Q: The target is a lipocalin family protein from Cryptobacteroides, with this sequence: MKRYVYSLFVLCMAGFLSACSEKSVVIDSPIVGEWHLETWMSETPEDFDVYISFRENGSFEMYQKVETPAFVRYEGSYSVSGSVVSGIYSDGMPWSTSYTFTLSDGNNSLTMVSDTPGAETGVYSRTTIPEDVLNSIGLKSLSVEDVPRFL

The starting minibinder is: NPDAEIVEIYLRSAAALAQFGDYPGAAATLRRAEREVGGRSPELRDSIRELLRLLEPLQRGERPPLSARFRFFRRGQEFYQQLRDELEAARARQ

In silico complex, binder last:
């Protein structure tokens, strides 16, 4: 049962039933939506900025401006198990760790706490990601060396 | 493997100290880890030294830039996961 359940996502690639890639993953969680980082480690970020989009189909996009002149776009897939979210970037690199999340303020505030001893804590507000941030063309292909990914 | 377990304990302690803003305490903890394992494991020593380097600007008396704190915590988080992955892999082999 447990192994078969995990293998079910791999089976979605199988073409013999044509059910692969069709509604095999629908994230039913209040984490779905678009988010703007309001505080990190209890401080308002003054020298970096982050937006995250979590989609129902299990994909995410992240736009970060950390020691760069413009936003850098990352993307990949994520999953939710209870109150834990984890992900993998489209280049195959996993997020640095999983995060335990809490929704508050009528699901308009999201707190993500890293599942590591440092307990990196980000508080996000639900938002609509600005169009100029969404149109950060080429930034994903021009990733700045030495700048770590926010997740 | 015993060295990775030792460093994991030190790293957990240093991360907790850093979470509450005690950067000098975090650095002292990491220096103890370096002294204990650095002669046996160049890889662990180099990772500890990288964290110590990232801690240097955070040990000032003033409020450090948030991006400097981010770099330290991110590198610490990555190192912690590497240690966990190594220990899990070693356990799976036996």
């Amino acid at each position: 049962m447990k192994r078969y359940v995990y293998s079910l996502f791999v089976l979605c690639m199988a073409g013999f039933l044509s059910a692969c890639s069709e509604k095999s993953v629908v994230i039913d969680s209040p984490i779905v939506g678009e988010w703007h980082l309001e505080t990190w480690m209890s401080e308002t970020p003054e020298d970096f900025d982050v937006y995250i989009s979590f989609r129902e189909n299990g994909s995410f996009e992240m736009y970060q401006k950390v020691e760069t002149p413009a936003f850098v776009r990352y993307e990949g897939s994520y999953s939710v198990s209870g109150s834990v979210v984890s992900g993998i970037y489209s280049d195959g690199m996993p997020w640095s760790t999983s995060y335990t999340f809490t929704l508050s303020d009528g699901n308009n505030s999201l707190t993500m706490v890293s599942d590591t001893p440092g307990a990196e804590t980000g508080v996000y507000s639900r938002t609509t990601i600005p169009e100029d941030v969404l149109n950060s063309i080429g930034l994903k292909s021009l990733s700045v060396e030495d700048v770590p990914r926010f997740l | 493997n015993p060295d990775a377990e030792i460093v994991e304990i030190y790293l957990r302690s240093a991360a907790a100290l850093a979470q509450f803003g005690d950067y000098p305490g975090a650095a002292a903890t990491l220096r103890r880890a370096e002294r204990e394992v650095g002669g046996r494991s160049p890889e662990l020593r180099d990772s500890i030294r990288e964290l110590l380097r990232l801690l240097e600007p955070l040990q000032r008396g003033e409020r450090p830039p948030l991006s400097a704190r981010f770099r330290f915590f991110r590198r610490g988080q990555e190192f912690y996961q590497q240690l966990r992955d190594e220990l899990e892999a070693a356990r799976a082999r036996q």

A: Every structure and change in binding described here is predicted, not measured.

Q: In the first trial, does F73L give the target a stronger partner than the starting design?

A: No, a weaker one is predicted. From the binder's fourth helix, F73 rests against the target's W40, M41, G118 and E120. Leucine loses G118, so despite small gains elsewhere, the larger ring probably fills this site better. The starting design remains the incumbent, the best so far.

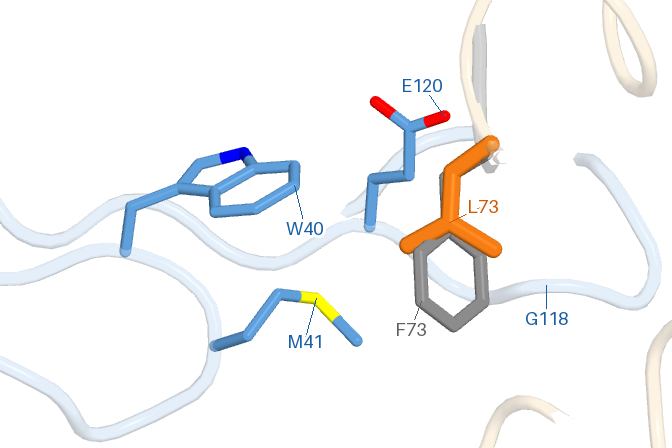
F73L, with the old side chain in gray, the new one in orange, and target residues W40, M41, G118 and E120 in blue. Each close-up shows one of several predicted models, with close polar atoms joined by dashes; the text counts only contacts that most of the models share.

Q: Characterise the effect of R74P on binding.

A: Very unfavourable: predicted binding suffers badly. The binder's R74 forms a salt bridge with target E120, lies against P148 and F150, and hydrogen-bonds to the backbone of R149 and F150. The variant has no reliable docked structure. Proline probably both removes this anchor and distorts the fourth helix.

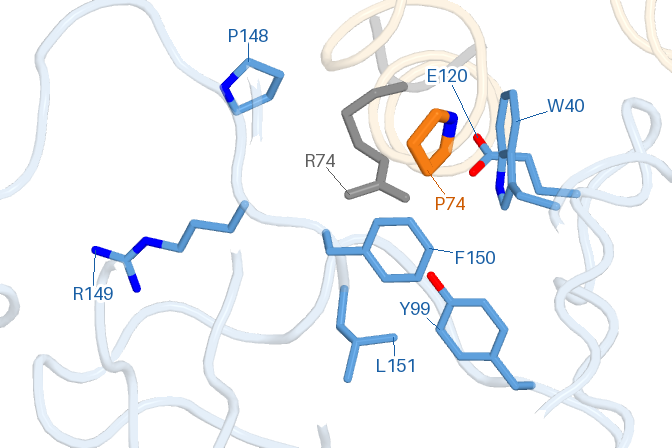
R74P laid onto the earlier design's pose, with target E120, P148, R149 and F150.

Q: Does P65T/F70Y/F73L lose or gain affinity relative to the incumbent?

A: It loses predicted affinity. Binder loop position 65 only grazes target D47 either way. Y70 keeps the phenylalanine's contacts with target W40, V66, P148 and F150, adding hydrogen bonds to the backbone of P148 and R149. L73 again loses G118 and could account for the decline, leaving the tyrosine's own effect unknown.

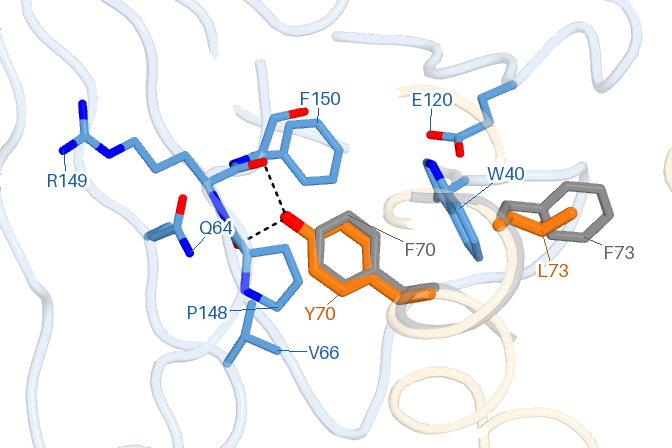
F70Y and F73L, with target W40, V66, E120, P148, R149 and F150.

Q: Does Q77Y disrupt association with the target?

A: Yes, modelled association is weakened. Q77, on the binder's fourth helix, hydrogen-bonds to target S96, S114 and T116. Tyrosine still lies against S96, T97 and T116, but hydrogen-bonds only to the backbone of S96. This hydroxyl-rich patch seems to suit a flexible amide that can both donate and accept.

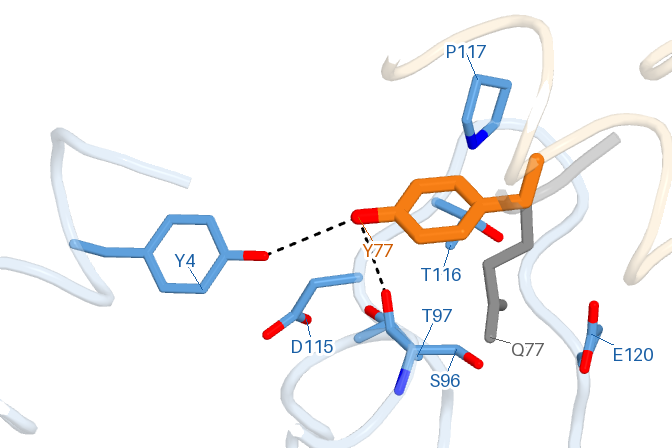
Q77Y, with target S96, T97 and T116.

Q: Can A15M/R63Y/L66V out-bind the incumbent?

A: No, it is predicted to fall far short, with no dependable pose. In the incumbent, first-helix A15 touches target P117, loop residue R63 pairs with E43, and fourth-helix L66 nestles among W40, E43, P45 and F48. Losing the charge pair and shortening the leucine could both hurt, but the mutations cannot be separated here.

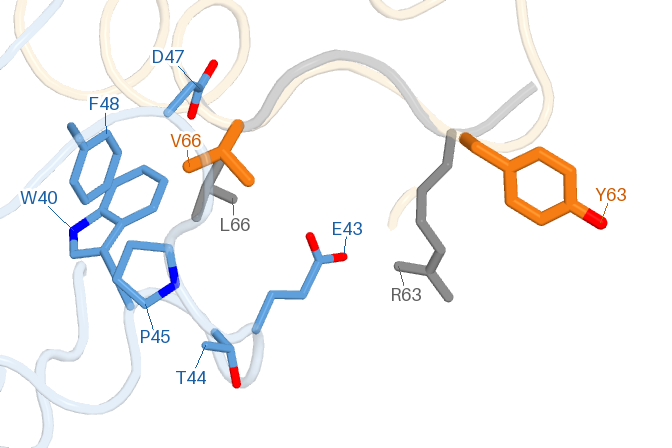
L66V and R63Y laid onto the earlier design's pose, with target W40, E43, P45 and F48.

Q: Explain whether P65S gains or loses affinity.

A: Neither; predicted affinity is about the same. Proline and serine alike just brush target D47, so this loop position appears to contribute little. The binder's S67 loses a hydrogen bond to target E67 at no evident cost. The mutation is not kept.

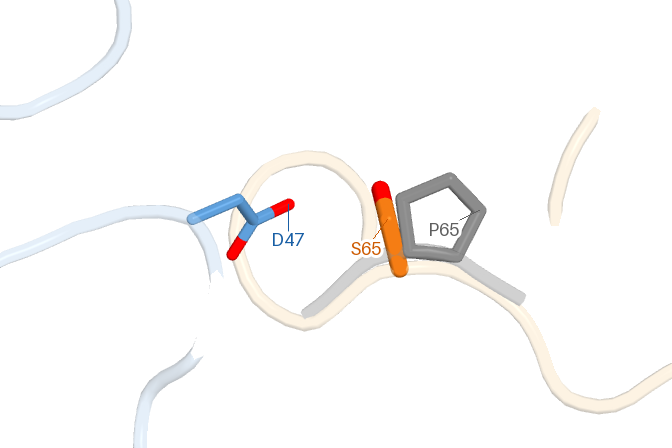
P65S, with target D47.

Q: Does L66D/F73L/R74M make a stronger partner?

A: No, a weaker one is expected. D66 gives up most of the leucine's packing and, although it hydrogen-bonds to the backbone of target E46, brings negative charge near E43, E46 and D47. L73 touches only target W40 and M41. M74 still covers P148 and F150 but loses the arginine's salt bridge and hydrogen bonds. Each is a plausible liability.

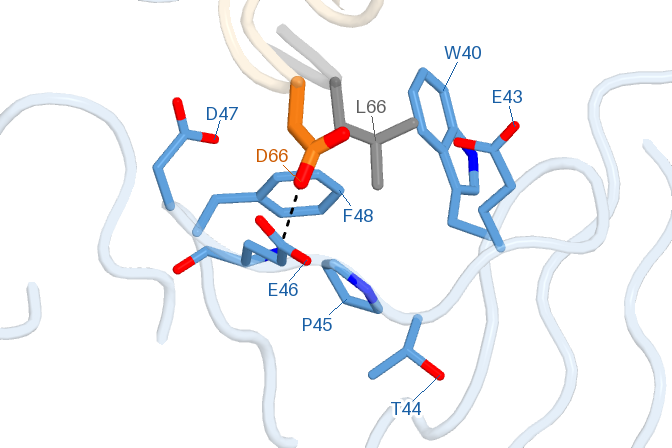
L66D, with target W40, E43, P45, E46, D47 and F48.

Q: How would you characterise R63F/L66F/Y80F?

A: Very unfavourable: computed binding drops steeply, and the binder shifts. F63 lacks the salt bridge to target E43, F66 moves toward R149 and F150, and fourth-helix position 80 leaves T116 and P117 for V144. The binder's R12 and A15 also lose P117. With the whole interface rearranged, no single mutation can be blamed.

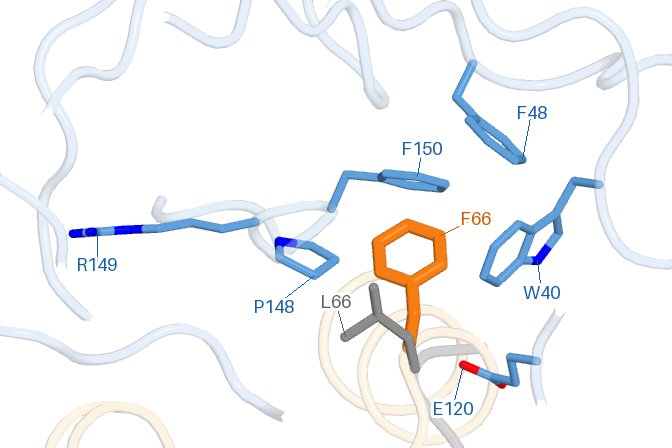
L66F with the old binder laid onto the new pose, showing target W40, F48, E120, R149 and F150.

Q: Does R69M lose or gain affinity?

A: Neither, by prediction, so the incumbent stays. R69, on the binder's fourth helix, lies against target W40 and pairs with E43. Methionine keeps W40 and trades the salt bridge for contact with M41. Nonpolar packing apparently makes up for the charge pair.

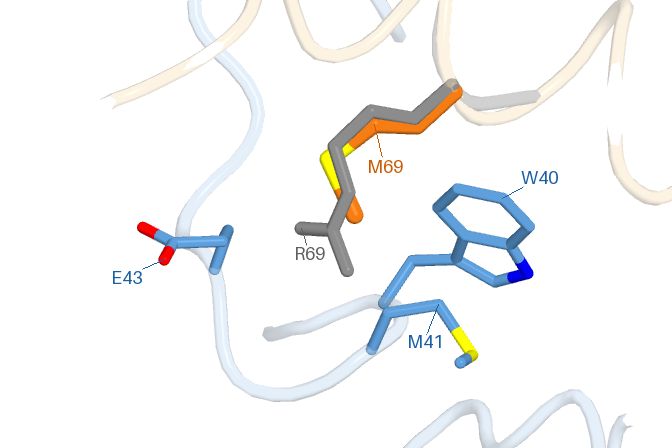
R69M, with target W40, M41 and E43.

Q: Does R71A disrupt association?

A: Yes, predicted association is severely disrupted. From the binder's fourth helix, R71 forms a salt bridge with target E67, hydrogen-bonds to the backbone of D146 and rests on P148. Alanine makes no lasting contact. Since it suits helices well, the loss probably reflects the missing reach and charge.

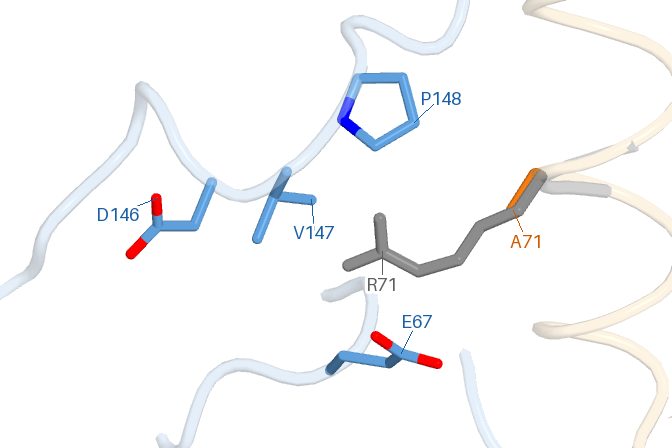
R71A, with target E67, D146, V147 and P148.

Q: Can A15P/L66F/S67A out-bind the incumbent?

A: No, it falls short in the prediction, and the binder is displaced. P15 leaves target P117 and may strain the first helix. F66 moves toward target R149 and F150, while A67 loses the serine's hydrogen bonds to D47 and E67. Both shifted variants contain L66F, but neither tests it alone.

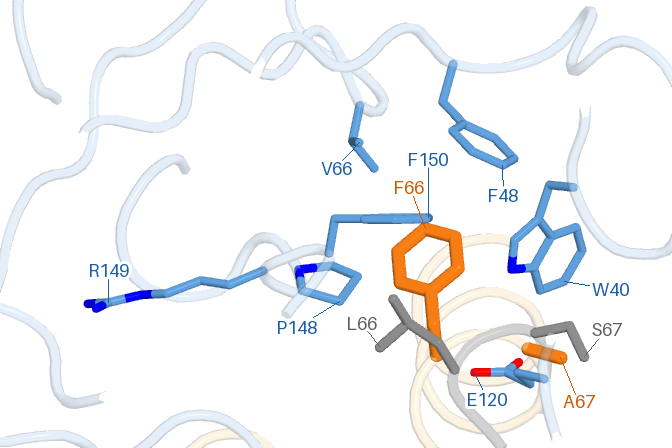
L66F and S67A with the old binder laid onto the new pose, showing target W40, F48, V66, E120, R149 and F150.

Q: Explain whether A15F/Q77K/Q81E gains or loses affinity.

A: It loses predicted affinity. F15 adds target G118 to the P117 contact, and E81 only skims S96, T97 and T116. K77 gains a salt bridge to target E120 but drops the glutamine's hydrogen bonds. That echoes Q77Y, although this trial cannot isolate the cause.

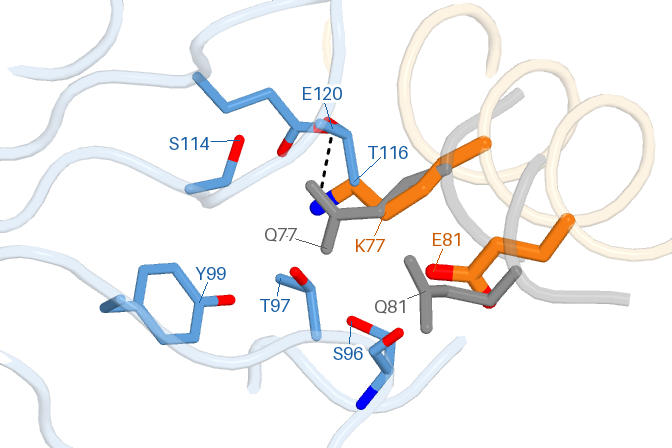
Q77K and Q81E, with target S96, T97, S114, T116 and E120.

Q: Does R12Q/L66I/S67G give the target a stronger partner?

A: No, the model makes it weaker. First-helix position 12 still touches target P117, but I66 loses E43, and G67 loses the hydrogen bonds to D47 and E67. Glycine and branched isoleucine also favour helices less than leucine does, so the start of the binder's fourth helix may loosen.

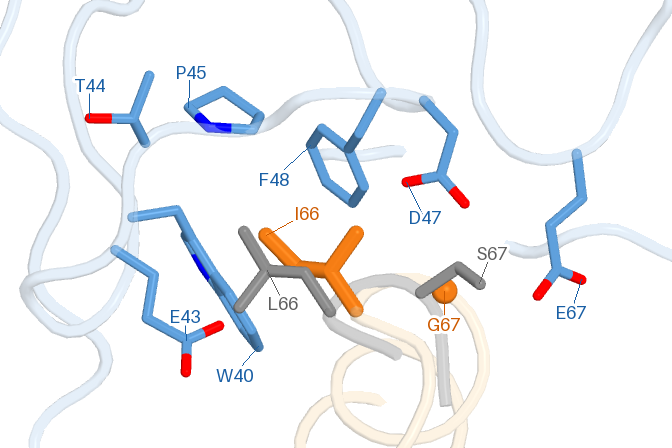
L66I and S67G, with target W40, E43, P45, D47, F48 and E67.

Q: Characterise the effect of Q81R.

A: Favourable: predicted binding improves. Q81, farther along the binder's fourth helix, hardly reaches target S96 and T97. The longer arginine hydrogen-bonds to the backbone of W95 and S96, probably securing this end of the helix. Nearby contacts adjust too, with binder R74 now meeting S96. This variant becomes the incumbent.

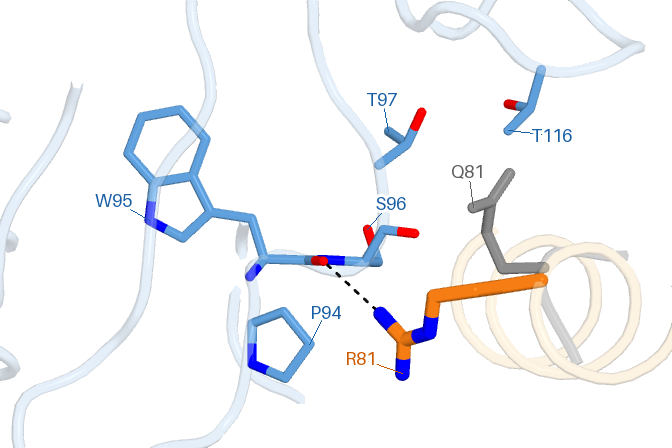
Q81R, with target P94, W95, S96 and T97.

Q: Does F70L lose or gain affinity relative to this incumbent?

A: It gains predicted affinity and is carried forward. Leucine touches the same target residues as phenylalanine, W40, V66, P148 and F150, so its own contacts do not explain the gain. The smaller side chain may let the helix settle differently: binder R74 switches a hydrogen bond from target S96 to Y99.

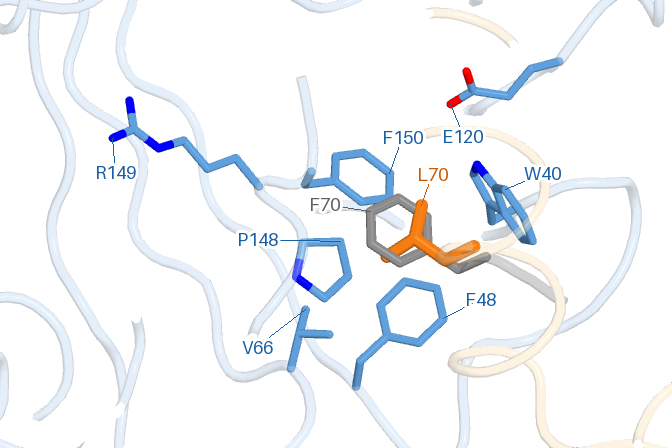
F70L, with target W40, V66, P148 and F150.

Q: Does A15M/A16I/R69L disrupt association?

A: No, modelled association is promoted, and all three mutations join the incumbent. M15 keeps target P117, I16 only grazes G118 as alanine did, and L69 exchanges the E43 salt bridge for packing on M41 while retaining W40. Binder Q19 also reaches M41. A broader nonpolar contact may help, but R69M made a similar exchange without benefit, so the credit belongs to the set.

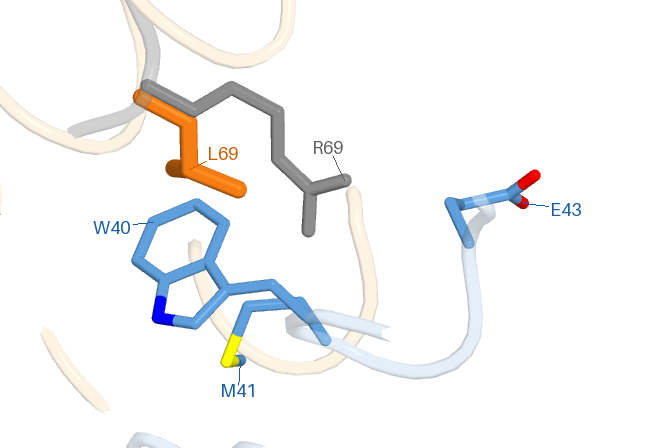
R69L, with target W40, M41 and E43.

Q: Can S67A out-bind the incumbent?

A: No, the prediction is roughly a tie, and serine stays. Alanine loses the side-chain hydrogen bonds to target D47 and E67, but keeps the backbone bond to D47 and still touches E67. The hydroxyl therefore seems dispensable in this design.

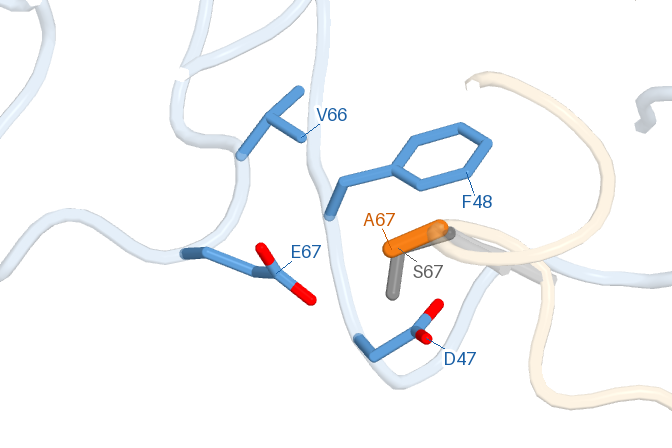
S67A, with target D47, F48, V66 and E67.

Q: Explain whether L66F alone gains or loses affinity.

A: Neither; predicted affinity is essentially conserved, and leucine stays. Phenylalanine keeps the contacts with target W40, E43, P45 and F48 and adds T44, while binder S67 loses a bond to D47 and L70 loses target V66. The ring fits here, so the earlier shifts may have depended on the accompanying mutations or the older background.

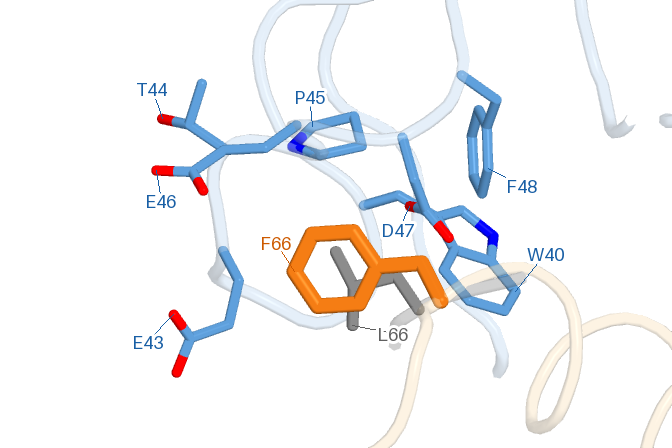
L66F, with target W40, E43, T44, P45, D47 and F48.

Q: Which design is best overall?

A: The one carrying A15M/A16I/R69L/F70L/Q81R. It is predicted to bind far better than the start, with a confidently modelled interface. Its sequence is: NPDAEIVEIYLRSAMILAQFGDYPGAAATLRRAEREVGGRSPELRDSIRELLRLLEPLQRGERPPLSALLRFFRRGQEFYRQLRDELEAARARQ

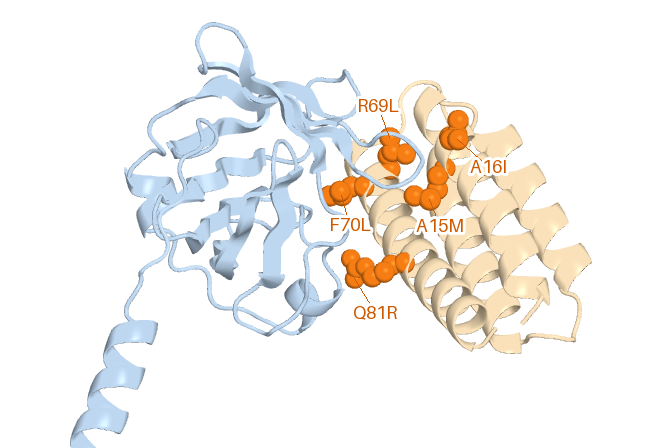
The final complex, with the target in pale blue, the binder in pale orange, and side chains that differ from the start as orange spheres.

Q: What does this target want from a binder?

A: The predictions favour a helix that surrounds target W40 with nonpolar side chains and anchors itself with polar ones. In the binder, that means leucine or phenylalanine at 66, leucine at 70 and phenylalanine at 73. Position 69 needs no charge, and the best design has leucine there.

The favoured anchors are binder R71, reaching target E67 and D146; R74, reaching E120 and the backbone of R149 and F150; Q77, against the serine and threonine patch; and R81, bonding to the backbone of W95 and S96. Binder R12, M15 and Y80 cover target P117, though none is tested alone. Binder positions 65 and 67 tolerate serine and alanine, respectively.

The predictions argue most strongly against alanine at 71 and proline at 74, and also against leucine at 73 and tyrosine at 77. On the weaker evidence of combined mutations, they discourage aspartate, valine or isoleucine at 66, glycine at 67, proline at 15 and aromatic residues at 63.